Student: The target is a DUF (domain of unknown function) protein from Eubacteriales, based on an E. rectale gene description.

Target sequence: MNFSKLKKNIIDVIKEQQIKLGYRKESVRLYYPLQSLNRLLGTDLNESEMKSVLNAFAECVKEELGSIGISCENKRFCFFLPEEASEFIYSHTDQNGFLYDFISTVSKHNVSVDEIIGVFKKYSDCVHVEKINNGEFDYLIYFENGEPDDYRYCLTVEGEHIIYHRFTLEDYKDFYTDN

Starting minibinder: MKVDDDDILRSRDVEVNGRRYEVLLLRRNNGSSVYLREGGRIIFLLPAPPSDRLTEEEFEEEVEEIVRYLERQR

Backbone model:
Amino acid sequence: MNFSKLKKNIIDVIKEQQIKLGYRKESVRLYYPLQSLNRLLGTDLNESEMKSVLNAFAECVKEELGSIGISCENKRFCFFLPEEASEFIYSHTDQNGFLYDFISTVSKHNVSVDEIIGVFKKYSDCVHVEKINNGEFDYLIYFENGEPDDYRYCLTVEGEHIIYHRFTLEDYKDFYTDN
Amino acid sequence: MKVDDDDILRSRDVEVNGRRYEVLLLRRNNGSSVYLREGGRIIFLLPAPPSDRLTEEEFEEEVEEIVRYLERQR
Repeated sequence: MNFSKLKKNIIDVIKEQQIKLGYRKESVRLYYPLQSLNRLLGTDLNESEMKSVLNAFAECVKEELGSIGISCENKRFCFFLPEEASEFIYSHTDQNGFLYDFISTVSKHNVSVDEIIGVFKKYSDCVHVEKINNGEFDYLIYFENGEPDDYRYCLTVEGEHIIYHRFTLEDYKDFYTDN
Repeated sequence: MKVDDDDILRSRDVEVNGRRYEVLLLRRNNGSSVYLREGGRIIFLLPAPPSDRLTEEEFEEEVEEIVRYLERQR
């Protein structure tokens, strides 16, 4: 069982929260549907099987994230991450790299898509940009070689603002591509 | 971003520093997510894994987090 994608996703979500909302030394709750966890783990487990797997995951990450709590109701899992996890993530991740620059730029009033693309190109020579106009998103941007990450960034232009959604590749494929 | 009323799963009106906002739990193709709306326009997405639902209590916790964020703006 490979836990690295799940661990990375949990850390990346909390890092995004810390950058966008400001760091606080507090516990955090994250909610994952069973299907999302199966995509991250590459499995097709039922609720009971997933609970057992996540107990093993909790032991695997305990030295870094502390004693995480895991509960489930109706095929939805809650991860309770203690204050120690928030502090570890803040102290051991780059708070000034690509994600910081991206969030700082996209949050600006009157930001252009070209400015956002420029942030991606600061960190990679291999940036994919696609105008998708699917009624929900206007642009898809990602790093073709998976560095600094392999997330999919969907932008919606809202007048003087741009709203972004960041997806794992697996979630993006499931949500926005046919079979 | 156009919001269909049928996609609003939960809503909470808040006023922070003299400005009025709506905190929305919206159903999307990617599950559900928490958004902030001001003047009929979505201005903010709360970073979180996609979820197909939150209880009223869980949603109110997210509202409190967003209010604390808004209080720190300006």

Tutor: Every structure and effect here is a computer prediction, with no laboratory measurement behind it.

Student: What does N29K do? This binder loop residue hydrogen-bonds to target E136 and rests against Y176.

Tutor: It is predicted to boost binding. Lysine forms a salt bridge with E136 and touches both F175 and Y176, while binder N30 gains a hydrogen bond to Y176. A positive charge probably suits the nearby glutamate. This mutant becomes the parent.

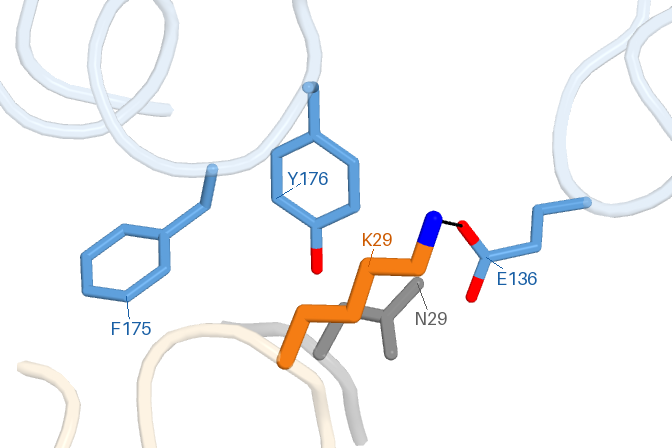
N29K beside target E136, F175 and Y176, with the old side chain gray, the new orange and target residues blue. The close-ups each come from a single predicted structure, whose polar contacts are dashed; some don't hold up in repeat predictions, and the text doesn't count them.

Student: How about N30T with Y35R? Binder N30 lies against target F167, F175 and Y176, and Y35 hydrogen-bonds to target H165.

Tutor: Predicted binding is greatly reduced. The model cannot place this mutant reliably, so its contacts are unknown and either mutation could be responsible.

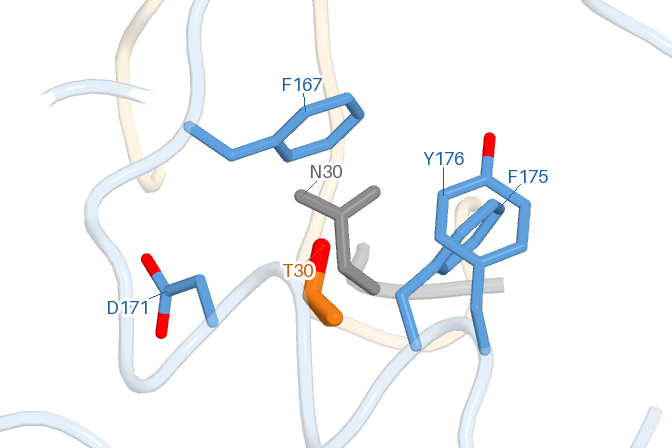
N30T with target F167, D171, F175 and Y176.

Student: And Y35F with P47R? Y35 contacts target H165, while the binder's loop proline nestles against target E16, Q17 and K20.

Tutor: The calculation strongly disfavors the pair, again without a trustworthy complex. Losing the tyrosine hydroxyl or the rigid proline might matter, but their effects are inseparable here.

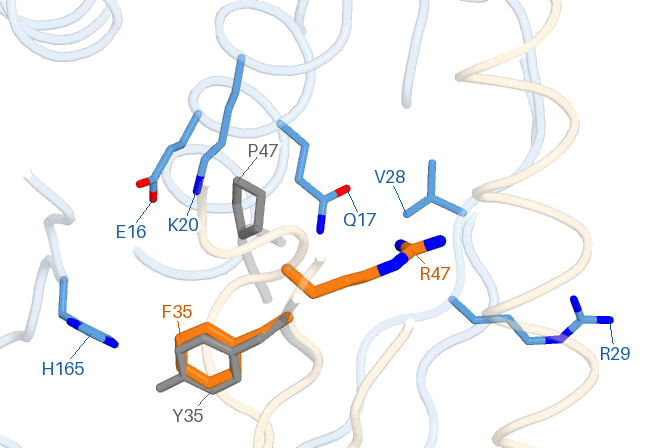
P47R and Y35F with target E16, Q17, K20 and H165.

Student: What about R41M and F44Y, on one binder strand? In the parent, R41 hydrogen-bonds to target H161, and F44 touches target K20 and L21.

Tutor: This mutant is far less likely to bind, by the model. Tyrosine keeps phenylalanine's partners, but methionine trades the hydrogen bond for contact with target E158, and binder K29 loses its salt bridge. Removing arginine is a plausible cause, though not an isolated one.

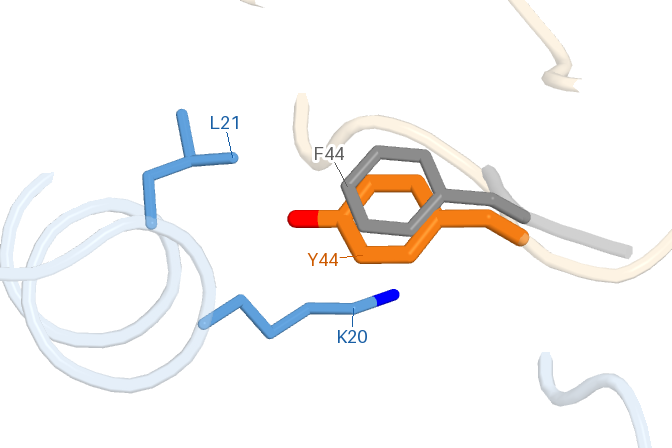
F44Y with target K20 and L21.

Student: Suppose we combine N30V and R53E? N30 hydrogen-bonds to target Y176, and R53 bonds through the backbone with target R76.

Tutor: Predicted binding is essentially unchanged, so the parent stays. Valine touches target F167, D171 and F175, and E53 keeps the backbone bond. The Y176 bond and K29's salt bridge disappear; either they are dispensable or something offsets their loss.

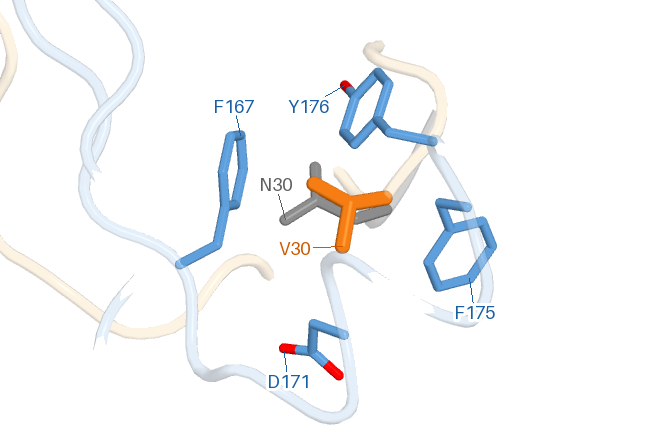
N30V with target F167, D171, F175 and Y176.

Student: What happens with R41T, at the arginine that bonds to target H161?

Tutor: It is predicted to diminish binding sharply. Threonine only grazes target E158, and binder K29 and N30 lose their bonds to E136 and Y176. Since methionine also misses the H161 bond, this site seems to need both reach and a hydrogen-bond donor.

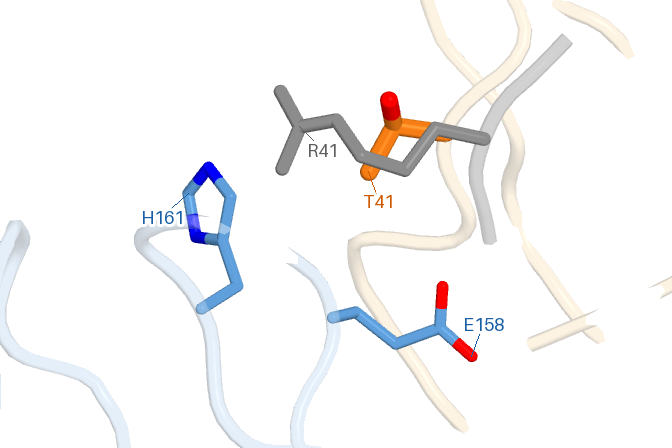
R41T with target E158 and H161.

Student: And K29I with E58S? K29 pairs with target E136, while E58, on the binder's helix, pairs with target R76 and touches Y31.

Tutor: The model finds this mutant much less likely to bind and gives no dependable arrangement. Both mutations remove salt-bridging charges, which may explain it, but neither can be singled out.

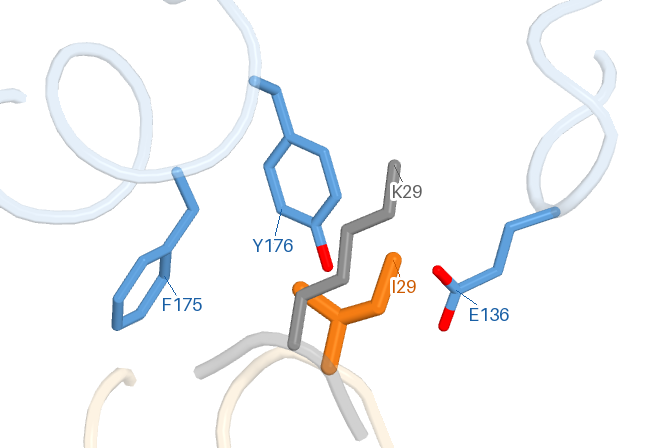
K29I with target E136, F175 and Y176.

Student: How does R68Y fare? This helix arginine forms a salt bridge with target E26 but also sits against the positive R24.

Tutor: The calculation has no real preference, and we keep the parent. Tyrosine still touches R24. Losing an attraction and a repulsion together may roughly cancel out.

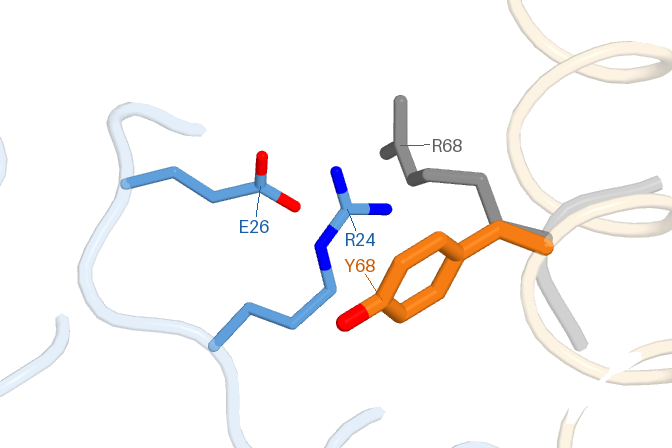
R68Y with target R24 and E26.

Student: What of N30L with P47M? N30 sits among the target's aromatic rings, and P47 against target E16, Q17 and K20.

Tutor: Predicted binding falls steeply. Leucine has the same partners as the tolerated valine, but methionine finds no lasting contact, and binder L46 and P49 lose target L21 and L30, respectively. I suspect the proline shapes this stretch, although leucine may contribute to the drop.

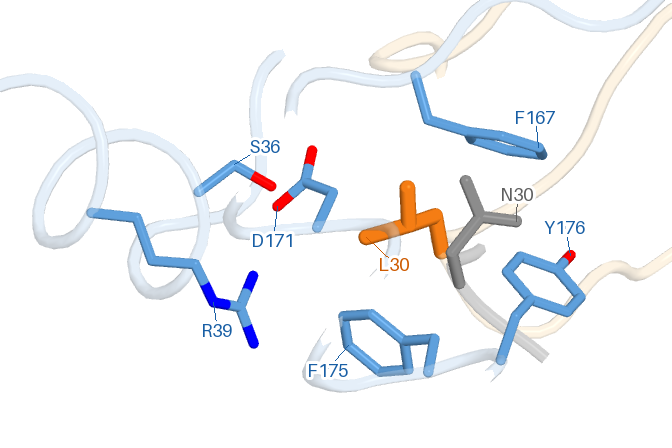
N30L with target F167, D171, F175 and Y176.

Student: And Y69R? This helix tyrosine leans on target L21.

Tutor: It is heavily disfavored by the calculation. Arginine touches L21 and the positive R24, while binder L46 loses L21 and K29 loses its salt bridge. An aromatic ring probably covers the target's leucine better than a flexible, charged chain.

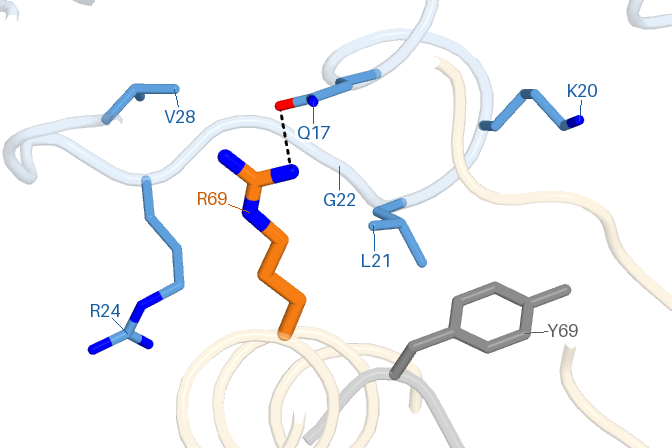
Y69R with target K20, L21 and R24.

Student: What about L45Q with R53E? L45 touches target H165 and has a backbone bond with K20; R53 has one with target R76.

Tutor: Predicted binding is improved, and both mutations enter the parent. The backbone bonds persist, Q45 gives up the H165 contact, and binder E65 gains hydrogen bonds to target Y23. Glutamate may suit the positive R76 better, but R53E brought no net gain alongside N30V, so the credit stays with the pair.

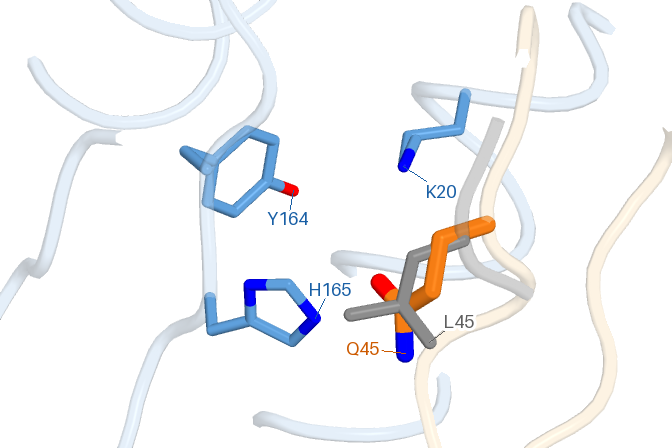
L45Q with target K20, Y164 and H165.

Student: What does E58R do to this parent? The glutamate touches target Y31 and forms a salt bridge with R76.

Tutor: The model predicts much weaker binding. Arginine hydrogen-bonds to Y31, but the R76 bridge is gone and its charge sits near target R29, which loses a salt bridge with binder E61. This positive patch appears to want acidic partners.

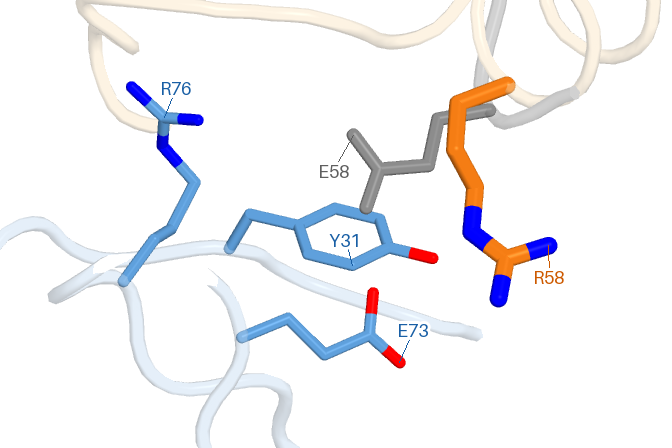
E58R with target Y31, E73 and R76.

Student: And D4R with L46A? Binder D4 has no persistent target contact, while L46 touches target L21.

Tutor: Together they are predicted to diminish binding. Neither new residue holds a contact, and binder E65 and Y69 lose backbone bonds with target Y23. Shortening the leucine is the likelier cause, though an indirect effect of D4R remains possible.

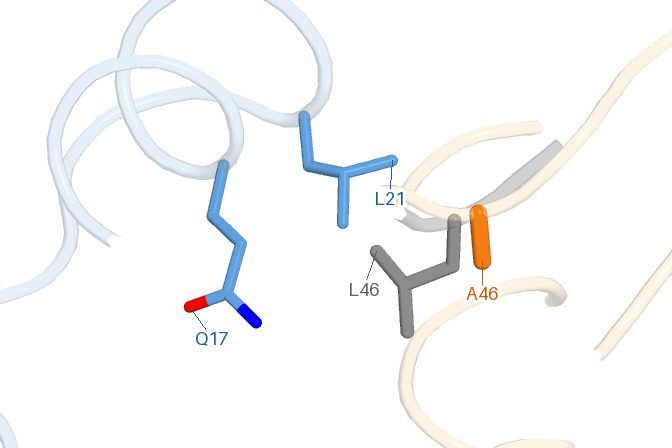
L46A with target Q17 and L21.

Student: How about N30F with P49D? N30 meets target F167, F175 and Y176, and P49 tucks against target V13, L30 and Y32.

Tutor: Predicted binding is reduced by a wide margin. Phenylalanine touches target H165, F167 and F175, but aspartate settles on nothing, and binder P47 loses its backbone bond with Q17. A charge probably fits poorly in the proline's hydrophobic site, though N30F could share the blame.

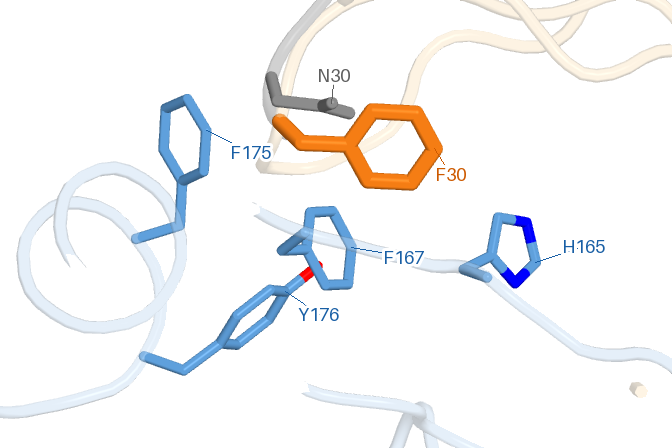
N30F with target H165, F167, F175 and Y176.

Student: What about Y35A, at the strand tyrosine that rests on target H165 and hydrogen-bonds to it?

Tutor: That mutant is far less likely to bind, by the model. Alanine no longer reaches the target, and binder N30 loses Y176. The tyrosine looks like an anchor, though this cannot separate the value of its ring from that of its hydroxyl.

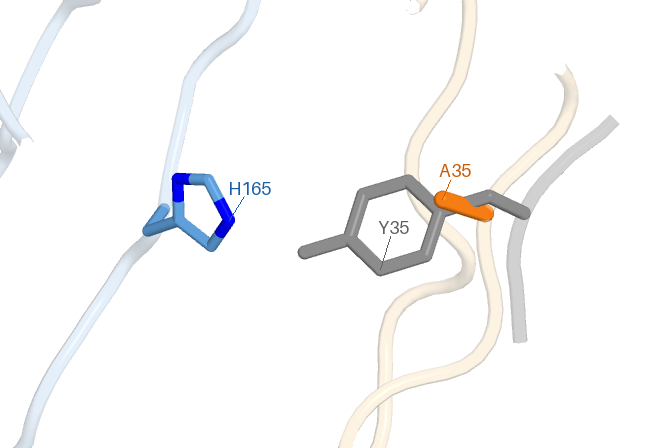
Y35A with target H165.

Student: And P49K, where the proline meets target V13, L30 and Y32?

Tutor: The calculation strongly disfavors it. Lysine leaves those residues and merely brushes target Q17, while binder N30 loses Y176. With neither lysine nor aspartate occupying the site, it seems to want a compact, nonpolar residue.

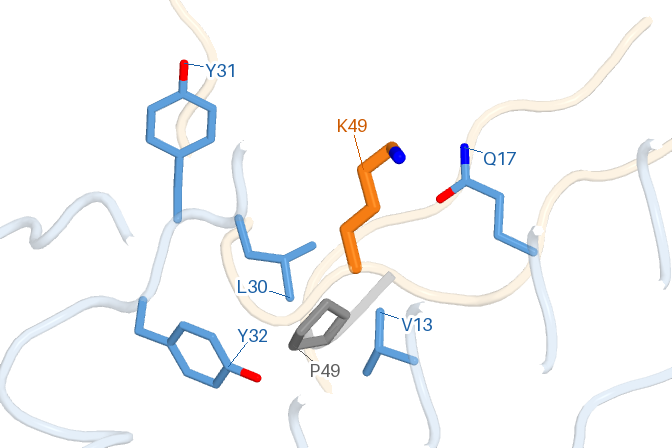
P49K with target V13, Q17, L30, Y31 and Y32.

Student: Which design is best overall, and what does this target want?

Tutor: The best carries N29K, L45Q and R53E. Its modelled interface is confident, and it is far more likely to bind than the starting design, by the model.

Final sequence: MKVDDDDILRSRDVEVNGRRYEVLLLRRKNGSSVYLREGGRIIFQLPAPPSDELTEEEFEEEVEEIVRYLERQR

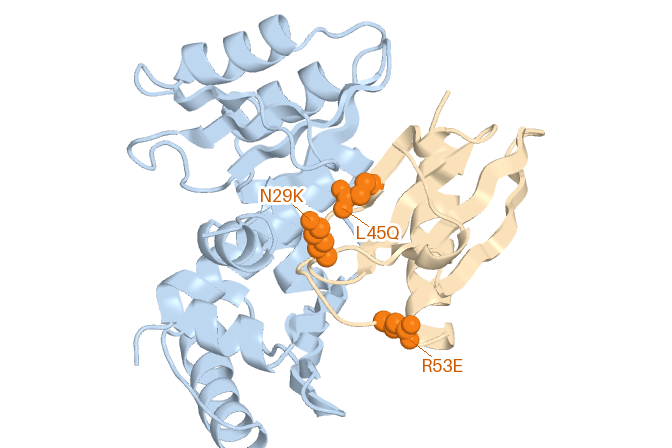
The final complex, with the target pale blue, the binder pale orange and side chains that differ from the start as orange spheres.

Tutor: The predictions favor nonpolar contact along the target's helix and nearby strand: binder P49 against V13, L30 and Y32, and Y69 against L21. Binder P47 and L46 probably help too, though they change only in paired mutations.

Around these, the model prefers tyrosine at binder position 35 for target H165, arginine at 41 near H161, lysine at 29 near E136 and Y176, and glutamate at 58 for R76. Q45 and E53 are favored together. Position 68 accepts tyrosine, and 30 accepts valine, at least alongside R53E.

The predictions argue against charge at binder position 49, arginine at 58 or 69, and small side chains at 35 or 41.